Interviewer: The binder, an antibody Fv, covers a surface of helices and neighbouring strands on a RelE/StbE family addiction module toxin.

The target sequence is: MKYSLMYSEKAQKQLNKLDNSMKSKILKYIDQNLFDTDNPKKFGKPLRYNLKGFWRYRVENYRIIVKIEESELVILIVQIDKRDKIYI

The starting heavy (HC) and light (LC) variable domains are: VH: QVQLVQSGAEVKKPGASVKVSCKASGYTFEMYSINWMRQAPGQGLEWMGWIRPYTGLTTYADKFQGRVTFTLDTSISTAYMELSRLRSDDTAVYYCARMDVISYIQPNVFDIWGQGTLVTVSS VL: DVVMTQSPLSLPVTLGQPASISCRSSQSLESSPGPTLLHWYLQKPGQSPQLLIYLVSKRASGVPDRFSGSGSGTDFTLKISRVEAEDVGVYYCMQAEYRPFTFGQGTKLEIK

In silico complex, binder last:
Amino acid sequence: MKYSLMYSEKAQKQLNKLDNSMKSKILKYIDQNLFDTDNPKKFGKPLRYNLKGFWRYRVENYRIIVKIEESELVILIVQIDKRDKIYI
Amino acid sequence: QVQLVQSGAEVKKPGASVKVSCKASGYTFEMYSINWMRQAPGQGLEWMGWIRPYTGLTTYADKFQGRVTFTLDTSISTAYMELSRLRSDDTAVYYCARMDVISYIQPNVFDIWGQGTLVTVSS
Amino acid sequence: DVVMTQSPLSLPVTLGQPASISCRSSQSLESSPGPTLLHWYLQKPGQSPQLLIYLVSKRASGVPDRFSGSGSGTDFTLKISRVEAEDVGVYYCMQAEYRPFTFGQGTKLEIK
Repeated sequence: MKYSLMYSEKAQKQLNKLDNSMKSKILKYIDQNLFDTDNPKKFGKPLRYNLKGFWRYRVENYRIIVKIEESELVILIVQIDKRDKIYI
Repeated sequence: QVQLVQSGAEVKKPGASVKVSCKASGYTFEMYSINWMRQAPGQGLEWMGWIRPYTGLTTYADKFQGRVTFTLDTSISTAYMELSRLRSDDTAVYYCARMDVISYIQPNVFDIWGQGTLVTVSS
Repeated sequence: DVVMTQSPLSLPVTLGQPASISCRSSQSLESSPGPTLLHWYLQKPGQSPQLLIYLVSKRASGVPDRFSGSGSGTDFTLKISRVEAEDVGVYYCMQAEYRPFTFGQGTKLEIK
């Protein structure tokens, strides 16, 4: 079963503020690994054990934070920022 | 000005192929997928599929699978649709339209369309 | 495939009068979480389609407020409160929840 992909308002704003080079790298990663995937966890790592359903992915010094809703088959991209600015 | 400009009308014989171009301007080409629709004379709209900008990943409606190919040339901000083994019932106006790959506000919306390309298939 | 059925297919209207177009999907377009991906396009005579209403009820940029959309589940409606001459054309609903994306047959709005 394939997951649908959604962006939070925060993630959309963060992505739109990036320079075109980094934006392209991040969007390419998302397109290759998250869009229409049947295995969203394959290249990700779970966040802390007490933040169930939150996963992180790495593109250079940036992190993509998602919420995986397994029952609805949805990946919500919550946040996209440099690794030292991720606070959840 | 954001626009999609398509190649000119084509007349083809059954069994031939056609390749329609769709040149984008006024926006960041890589931020949008290109979707293709067609409209037979006096008929409604039919979605043929899309091509995504970063991977070239395509999705074709089952009806066209095996006969249609979508490609991109990002260096000239142009998408292409090639339809092979043409039949008379492929006579239609073919449209490209863009769809934002990240919009949360307008998900899966065709906000800008090309002007259309008439393809006539006749013996 | 999700079949989208529009009614009426032909809609002659007197200038200044209201118009209403129905669109029904063969399966529910409700998704959770997420918005209902039902959109309306207008194809004016001799033109390509243009976005009119997105997400059931939201007007695209530049669309006058005499256009409104409503509905949920399988039943959706486009309304024009007072038809003007520039409103002539073919109206299409489209669902974008399931692939392939599918359009209604179109409703041709004409001034009688």

How should we read the comparisons?

Designer: Every structure is a prediction, and every binding outcome is inferred from those models, not measured. Numbering is sequential along each chain. The parent sequence is the best design so far.

Interviewer: HC Thr55, in CDR-H2, hydrogen-bonds to target Asp31 and rests against Gln32. Tighter or looser binding after HC T55Y?

Designer: Looser, by prediction. The candidate has no reliable modelled pose, but a tyrosine ring probably cannot put its hydroxyl where threonine does.

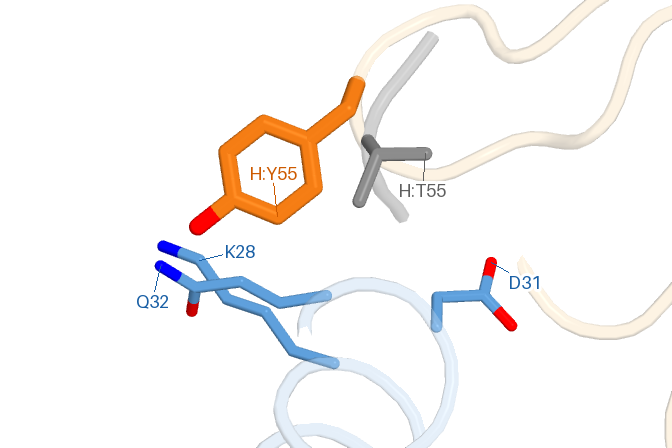
HC T55Y, with the old side chain gray, the new one orange, and target Lys28, Asp31 and Gln32 blue. Throughout, dashed lines are the polar contacts of just the one model drawn; only those that persist from model to model count as bonds in the text.

Interviewer: How does HC T55N, at that same contact with target Asp31, change affinity?

Designer: It probably lowers it, and the predicted placement is again uncertain. Asparagine can donate hydrogen bonds, but its amide may have the wrong reach here.

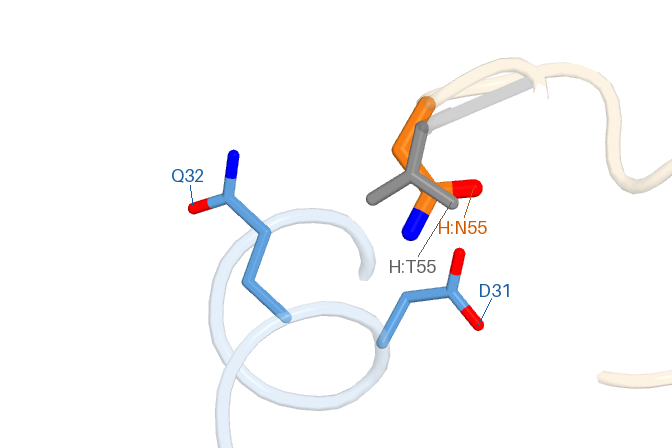
HC T55N, overlaid on the parent's pose, beside target Asp31 and Gln32.

Interviewer: HC Ile102, in CDR-H3, lies against target Tyr7, Leu15 and Leu27, and its backbone hydrogen-bonds to Gln12. What is the net effect of HC I102G?

Designer: A predicted loss in binding, with no dependable pose. Glycine presumably leaves that hydrophobic patch uncovered. The starting design remains the parent sequence.

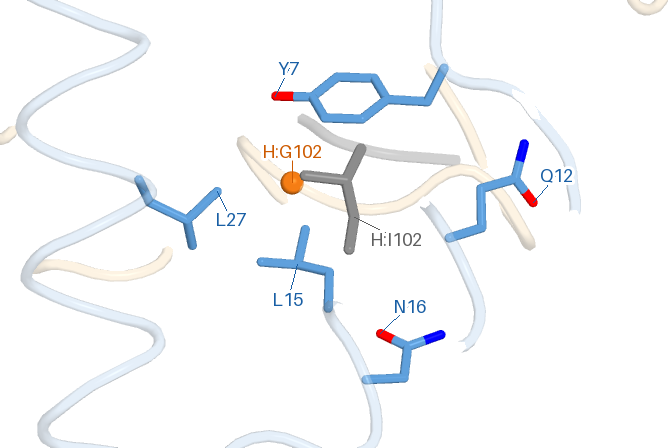
HC I102G among target Tyr7, Gln12, Leu15 and Leu27.

Interviewer: HC Ile105 grazes target Gln12, while LC Pro33, in CDR-L1, meets target Glu72 and Val74. Does HC I105E/LC P33I bind more tightly than the parent sequence?

Designer: Yes, it is predicted to, and both mutations carry forward. LC Ile33 spans target Lys67, Glu69 and Val74, while HC Thr59 and LC Ser31 gain hydrogen bonds to target Asp36 and Glu72, respectively. HC Glu105 sits near the like charge of target Glu9. The new contacts may outweigh that repulsion, but neither mutation can be credited alone.

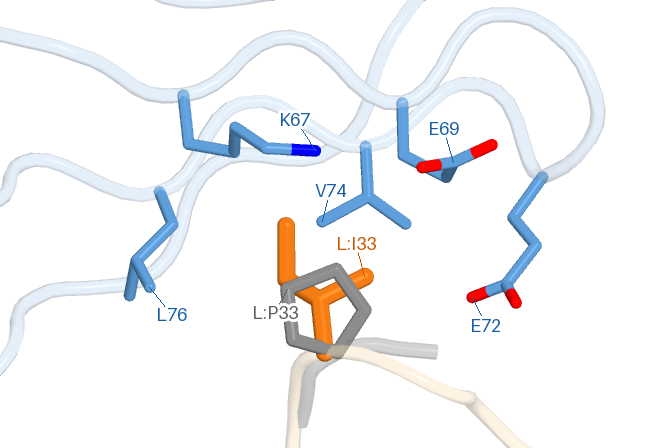
LC P33I near target Lys67, Glu69 and Val74, with the old binder overlaid on the new pose.

Interviewer: HC Ser103 brushes target Gln12. HC Tyr104 covers target Ser8, Glu9 and Gln12, with a backbone hydrogen bond to the last. Tighter or looser after HC S103D/Y104R?

Designer: Looser, in the model. HC Asp103 stays peripheral, and HC Arg104 hydrogen-bonds to the backbone of target Tyr7, but the bonds from HC Thr59 and LC Ser31 disappear. Those losses may explain the result, and either mutation could be responsible.

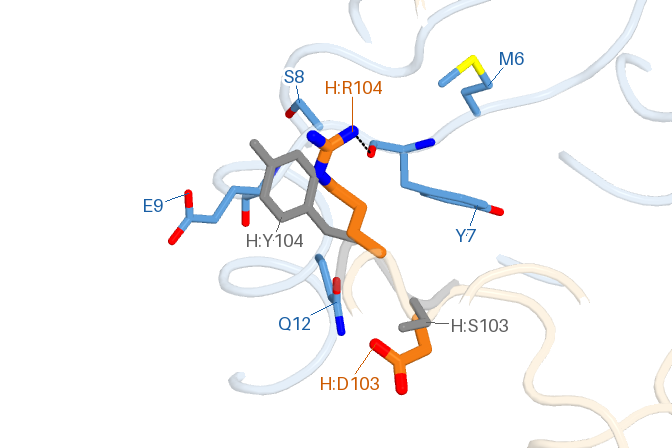
HC S103D/Y104R beside target Tyr7, Ser8, Glu9 and Gln12.

Interviewer: HC Tyr54, in CDR-H2, lies along a target helix at Ser24, Leu27 and Lys28. How does HC Y54K change affinity?

Designer: It is predicted to lower it sharply, and no clear pose emerges. Lysine probably loses the ring's broad contact while bringing positive charge near target Lys28.

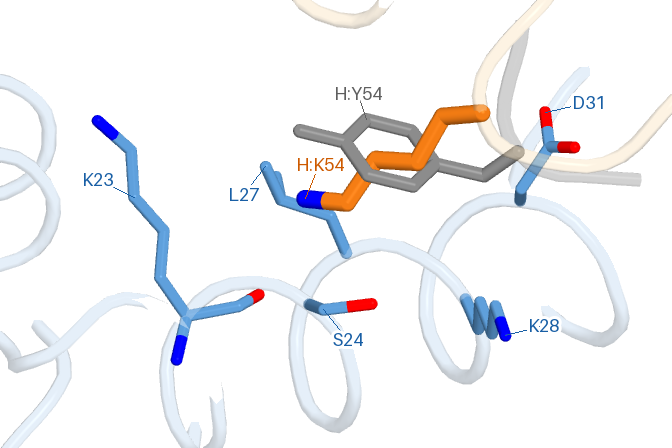
HC Y54K, overlaid on the parent's pose, with target Ser24, Leu27 and Lys28.

Interviewer: HC Arg52 forms a salt bridge with target Asp31 and touches Phe35. LC Ile33 contacts target Lys67, Glu69 and Val74. What is the net effect of HC R52G/LC I33Y?

Designer: A large loss in computed binding, without a trustworthy pose. The missing salt bridge, crowding by the new ring, or both could be the cause.

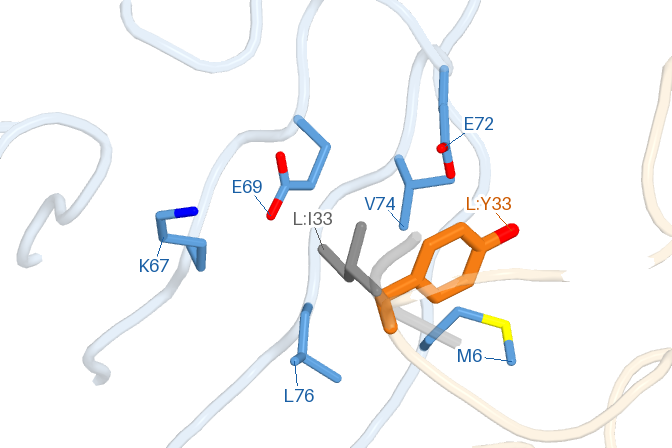
LC I33Y beside target Lys67, Glu69 and Val74.

Interviewer: Back to HC Tyr104, over target Ser8, Glu9 and Gln12. Does the HC Y104K candidate bind more tightly?

Designer: No, predicted binding is far weaker, and its placement is unresolved. Together with the arginine candidate, this suggests that a positive charge near target Glu9 does not replace the ring's packing.

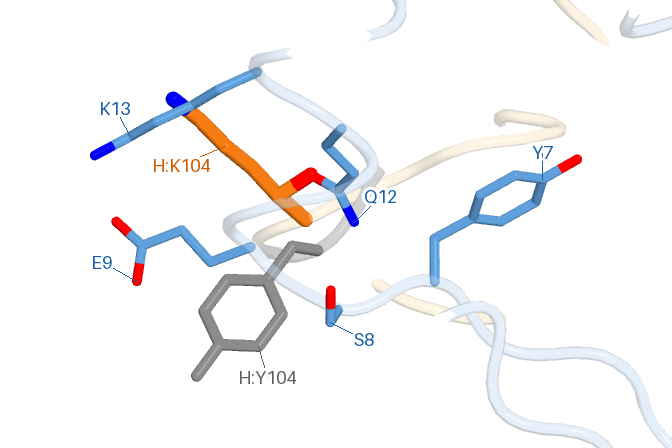
HC Y104K with target Ser8, Glu9 and Gln12.

Interviewer: LC Glu97, in CDR-L3, only skims target Ser4, Met6 and Val74. Tighter or looser after LC E97R?

Designer: Much tighter, by prediction, so this becomes the parent sequence. LC Arg97 hydrogen-bonds through its backbone to target Ser4 and through its side chain to the backbone of target Glu72. The gain plausibly comes from replacing a negative charge with a hydrogen-bond donor near an acidic stretch.

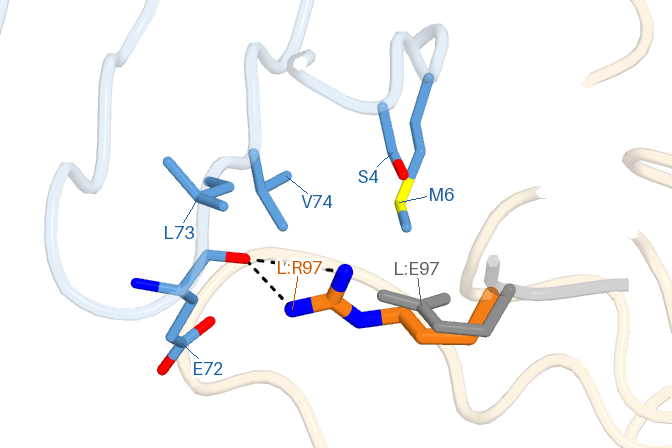
LC E97R among target Ser4, Met6, Glu72 and Val74.

Interviewer: HC Thr55 now touches target Lys28 as well as Asp31 and Gln32. How does HC T55S change affinity?

Designer: It leaves predicted affinity about the same, and threonine stays. Serine packs less widely but keeps the hydrogen bond to target Asp31. Set against tyrosine and asparagine, a small side chain with a hydroxyl seems to be what matters.

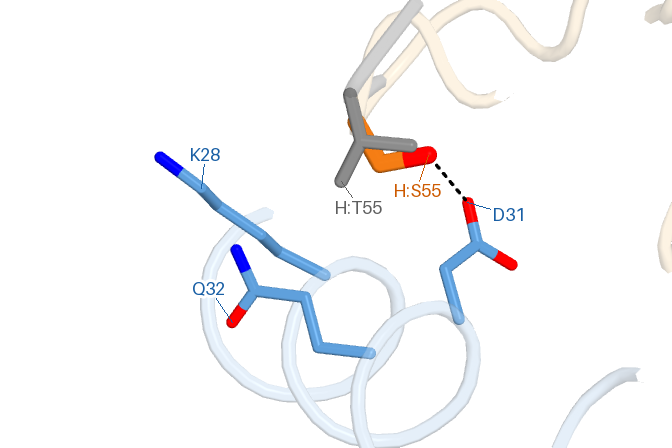
HC T55S beside target Lys28, Asp31 and Gln32.

Interviewer: LC Ile33 currently reaches target Lys67, Glu69, Val74 and Leu76. What is the net effect of LC I33V?

Designer: Essentially none on modelled binding, so isoleucine remains. Valine still meets target Glu69 and Val74, although other LC contacts with target Met6 and Asp36 drop away. A smaller branched hydrophobic residue apparently suffices.

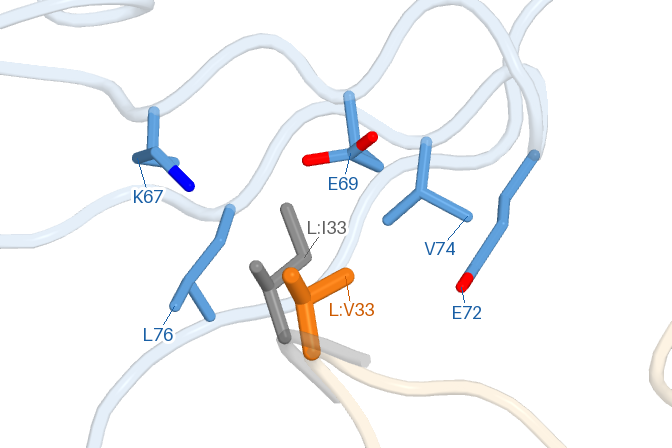
LC I33V with target Lys67, Glu69, Val74 and Leu76.

Interviewer: HC Leu57, in CDR-H2, leans on target Asp31 and Gln32, while HC Ser103 hardly reaches target Gln12. Does HC L57S/S103G bind more tightly?

Designer: No, binding is expected to weaken. HC Ser57 scarcely meets target Asp31. HC Gly103 gains a backbone hydrogen bond to target Gln12, while HC Glu105 loses its bond to that residue. Reduced packing or a more flexible CDR-H3 could contribute.

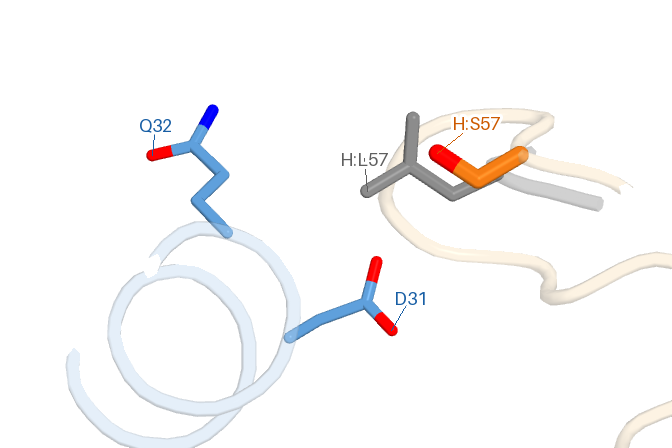
HC L57S beside target Asp31 and Gln32.

Interviewer: LC Arg97 hydrogen-bonds to target Ser4 and Glu72. Tighter or looser after LC R97H?

Designer: Neither, really, in the prediction, so arginine is kept. Histidine preserves the bond to the backbone of target Glu72 and rests on Val74, while contacts elsewhere shift. Since histidine is mostly neutral, donating that bond without a negative charge may matter more than being positive.

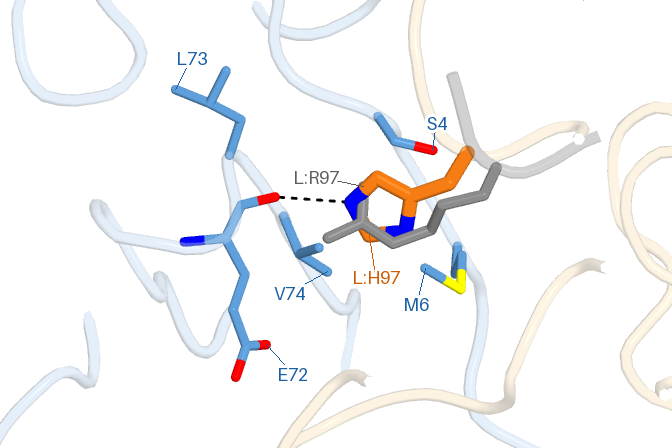
LC R97H among target Ser4, Glu72 and Val74.

Interviewer: HC Ser103 still has only its glancing contact with target Gln12. How does HC S103G alone change affinity?

Designer: It lowers predicted affinity. Glycine's contact is just as slight, so that explains little. However, neighbouring HC Tyr104 loses its packing against target Ser8 and Glu9 and its backbone bond to Gln12. Serine may help hold the loop's shape, so the earlier paired loss cannot be pinned on HC L57S.

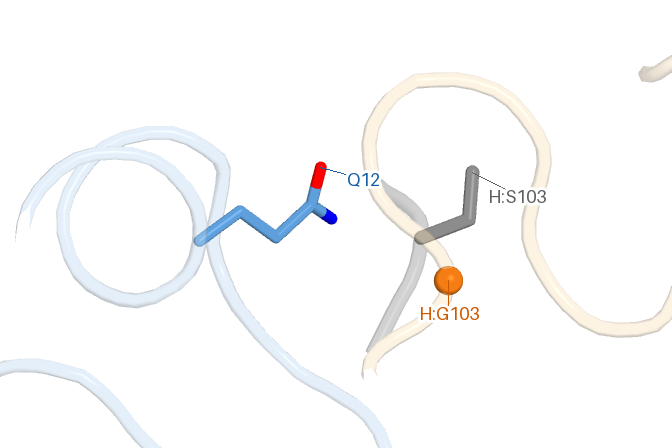
HC S103G beside target Gln12.

Interviewer: LC Gly34, in CDR-L1, makes faint contact with target Met6. What is the net effect of LC G34I?

Designer: A net gain in predicted binding, and the mutation is kept. Isoleucine settles onto target Met6 and Val74, and HC Pro107 also gains contact with that methionine. Covering this hydrophobic strand surface probably outweighs losses elsewhere, including HC Tyr104's contacts with target Gln12.

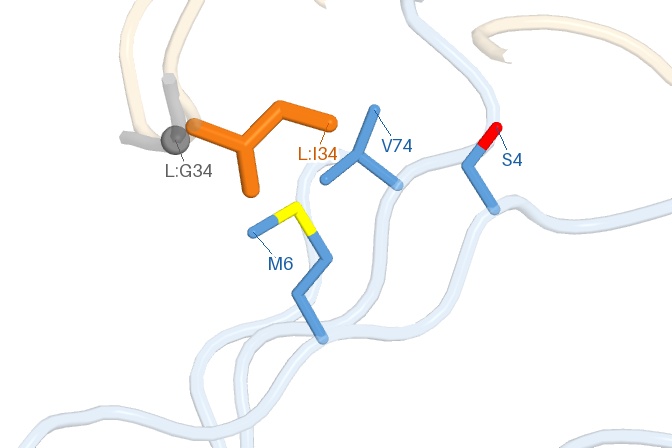
LC G34I with target Ser4, Met6 and Val74.

Interviewer: Which candidate ranks highest overall?

Designer: The one carrying HC I105E and LC P33I/G34I/E97R. Its interface is confidently modelled, and its predicted binding is far better than that of the start.

Its sequence is: VH: QVQLVQSGAEVKKPGASVKVSCKASGYTFEMYSINWMRQAPGQGLEWMGWIRPYTGLTTYADKFQGRVTFTLDTSISTAYMELSRLRSDDTAVYYCARMDVISYEQPNVFDIWGQGTLVTVSS VL: DVVMTQSPLSLPVTLGQPASISCRSSQSLESSIIPTLLHWYLQKPGQSPQLLIYLVSKRASGVPDRFSGSGSGTDFTLKISRVEAEDVGVYYCMQARYRPFTFGQGTKLEIK

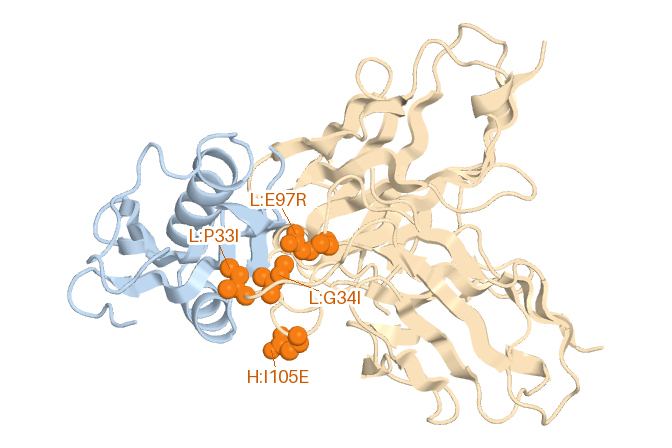
The final complex, with the target pale blue, the binder pale orange, and side chains that differ from the start as orange spheres.

Interviewer: What does this target want from a binder?

Designer: On the strands, the predictions favor branched hydrophobic residues around target Met6 and Val74: isoleucine or valine at LC 33, and isoleucine at LC 34. At LC 97 they favor arginine or histidine, donating a hydrogen bond to the backbone of target Glu72.

Toward the helices, they favor tyrosines at HC 54 and 104, hydrophobic bulk at HC 102, and threonine or serine at HC 55 facing target Asp31. The HC Arg52 salt bridge looks worth preserving, though no candidate isolates it.

They argue against lysine in place of either tyrosine, larger side chains at HC 55, glutamate at LC 97, and glycine at HC 102 or 103, even though the latter position makes little direct contact.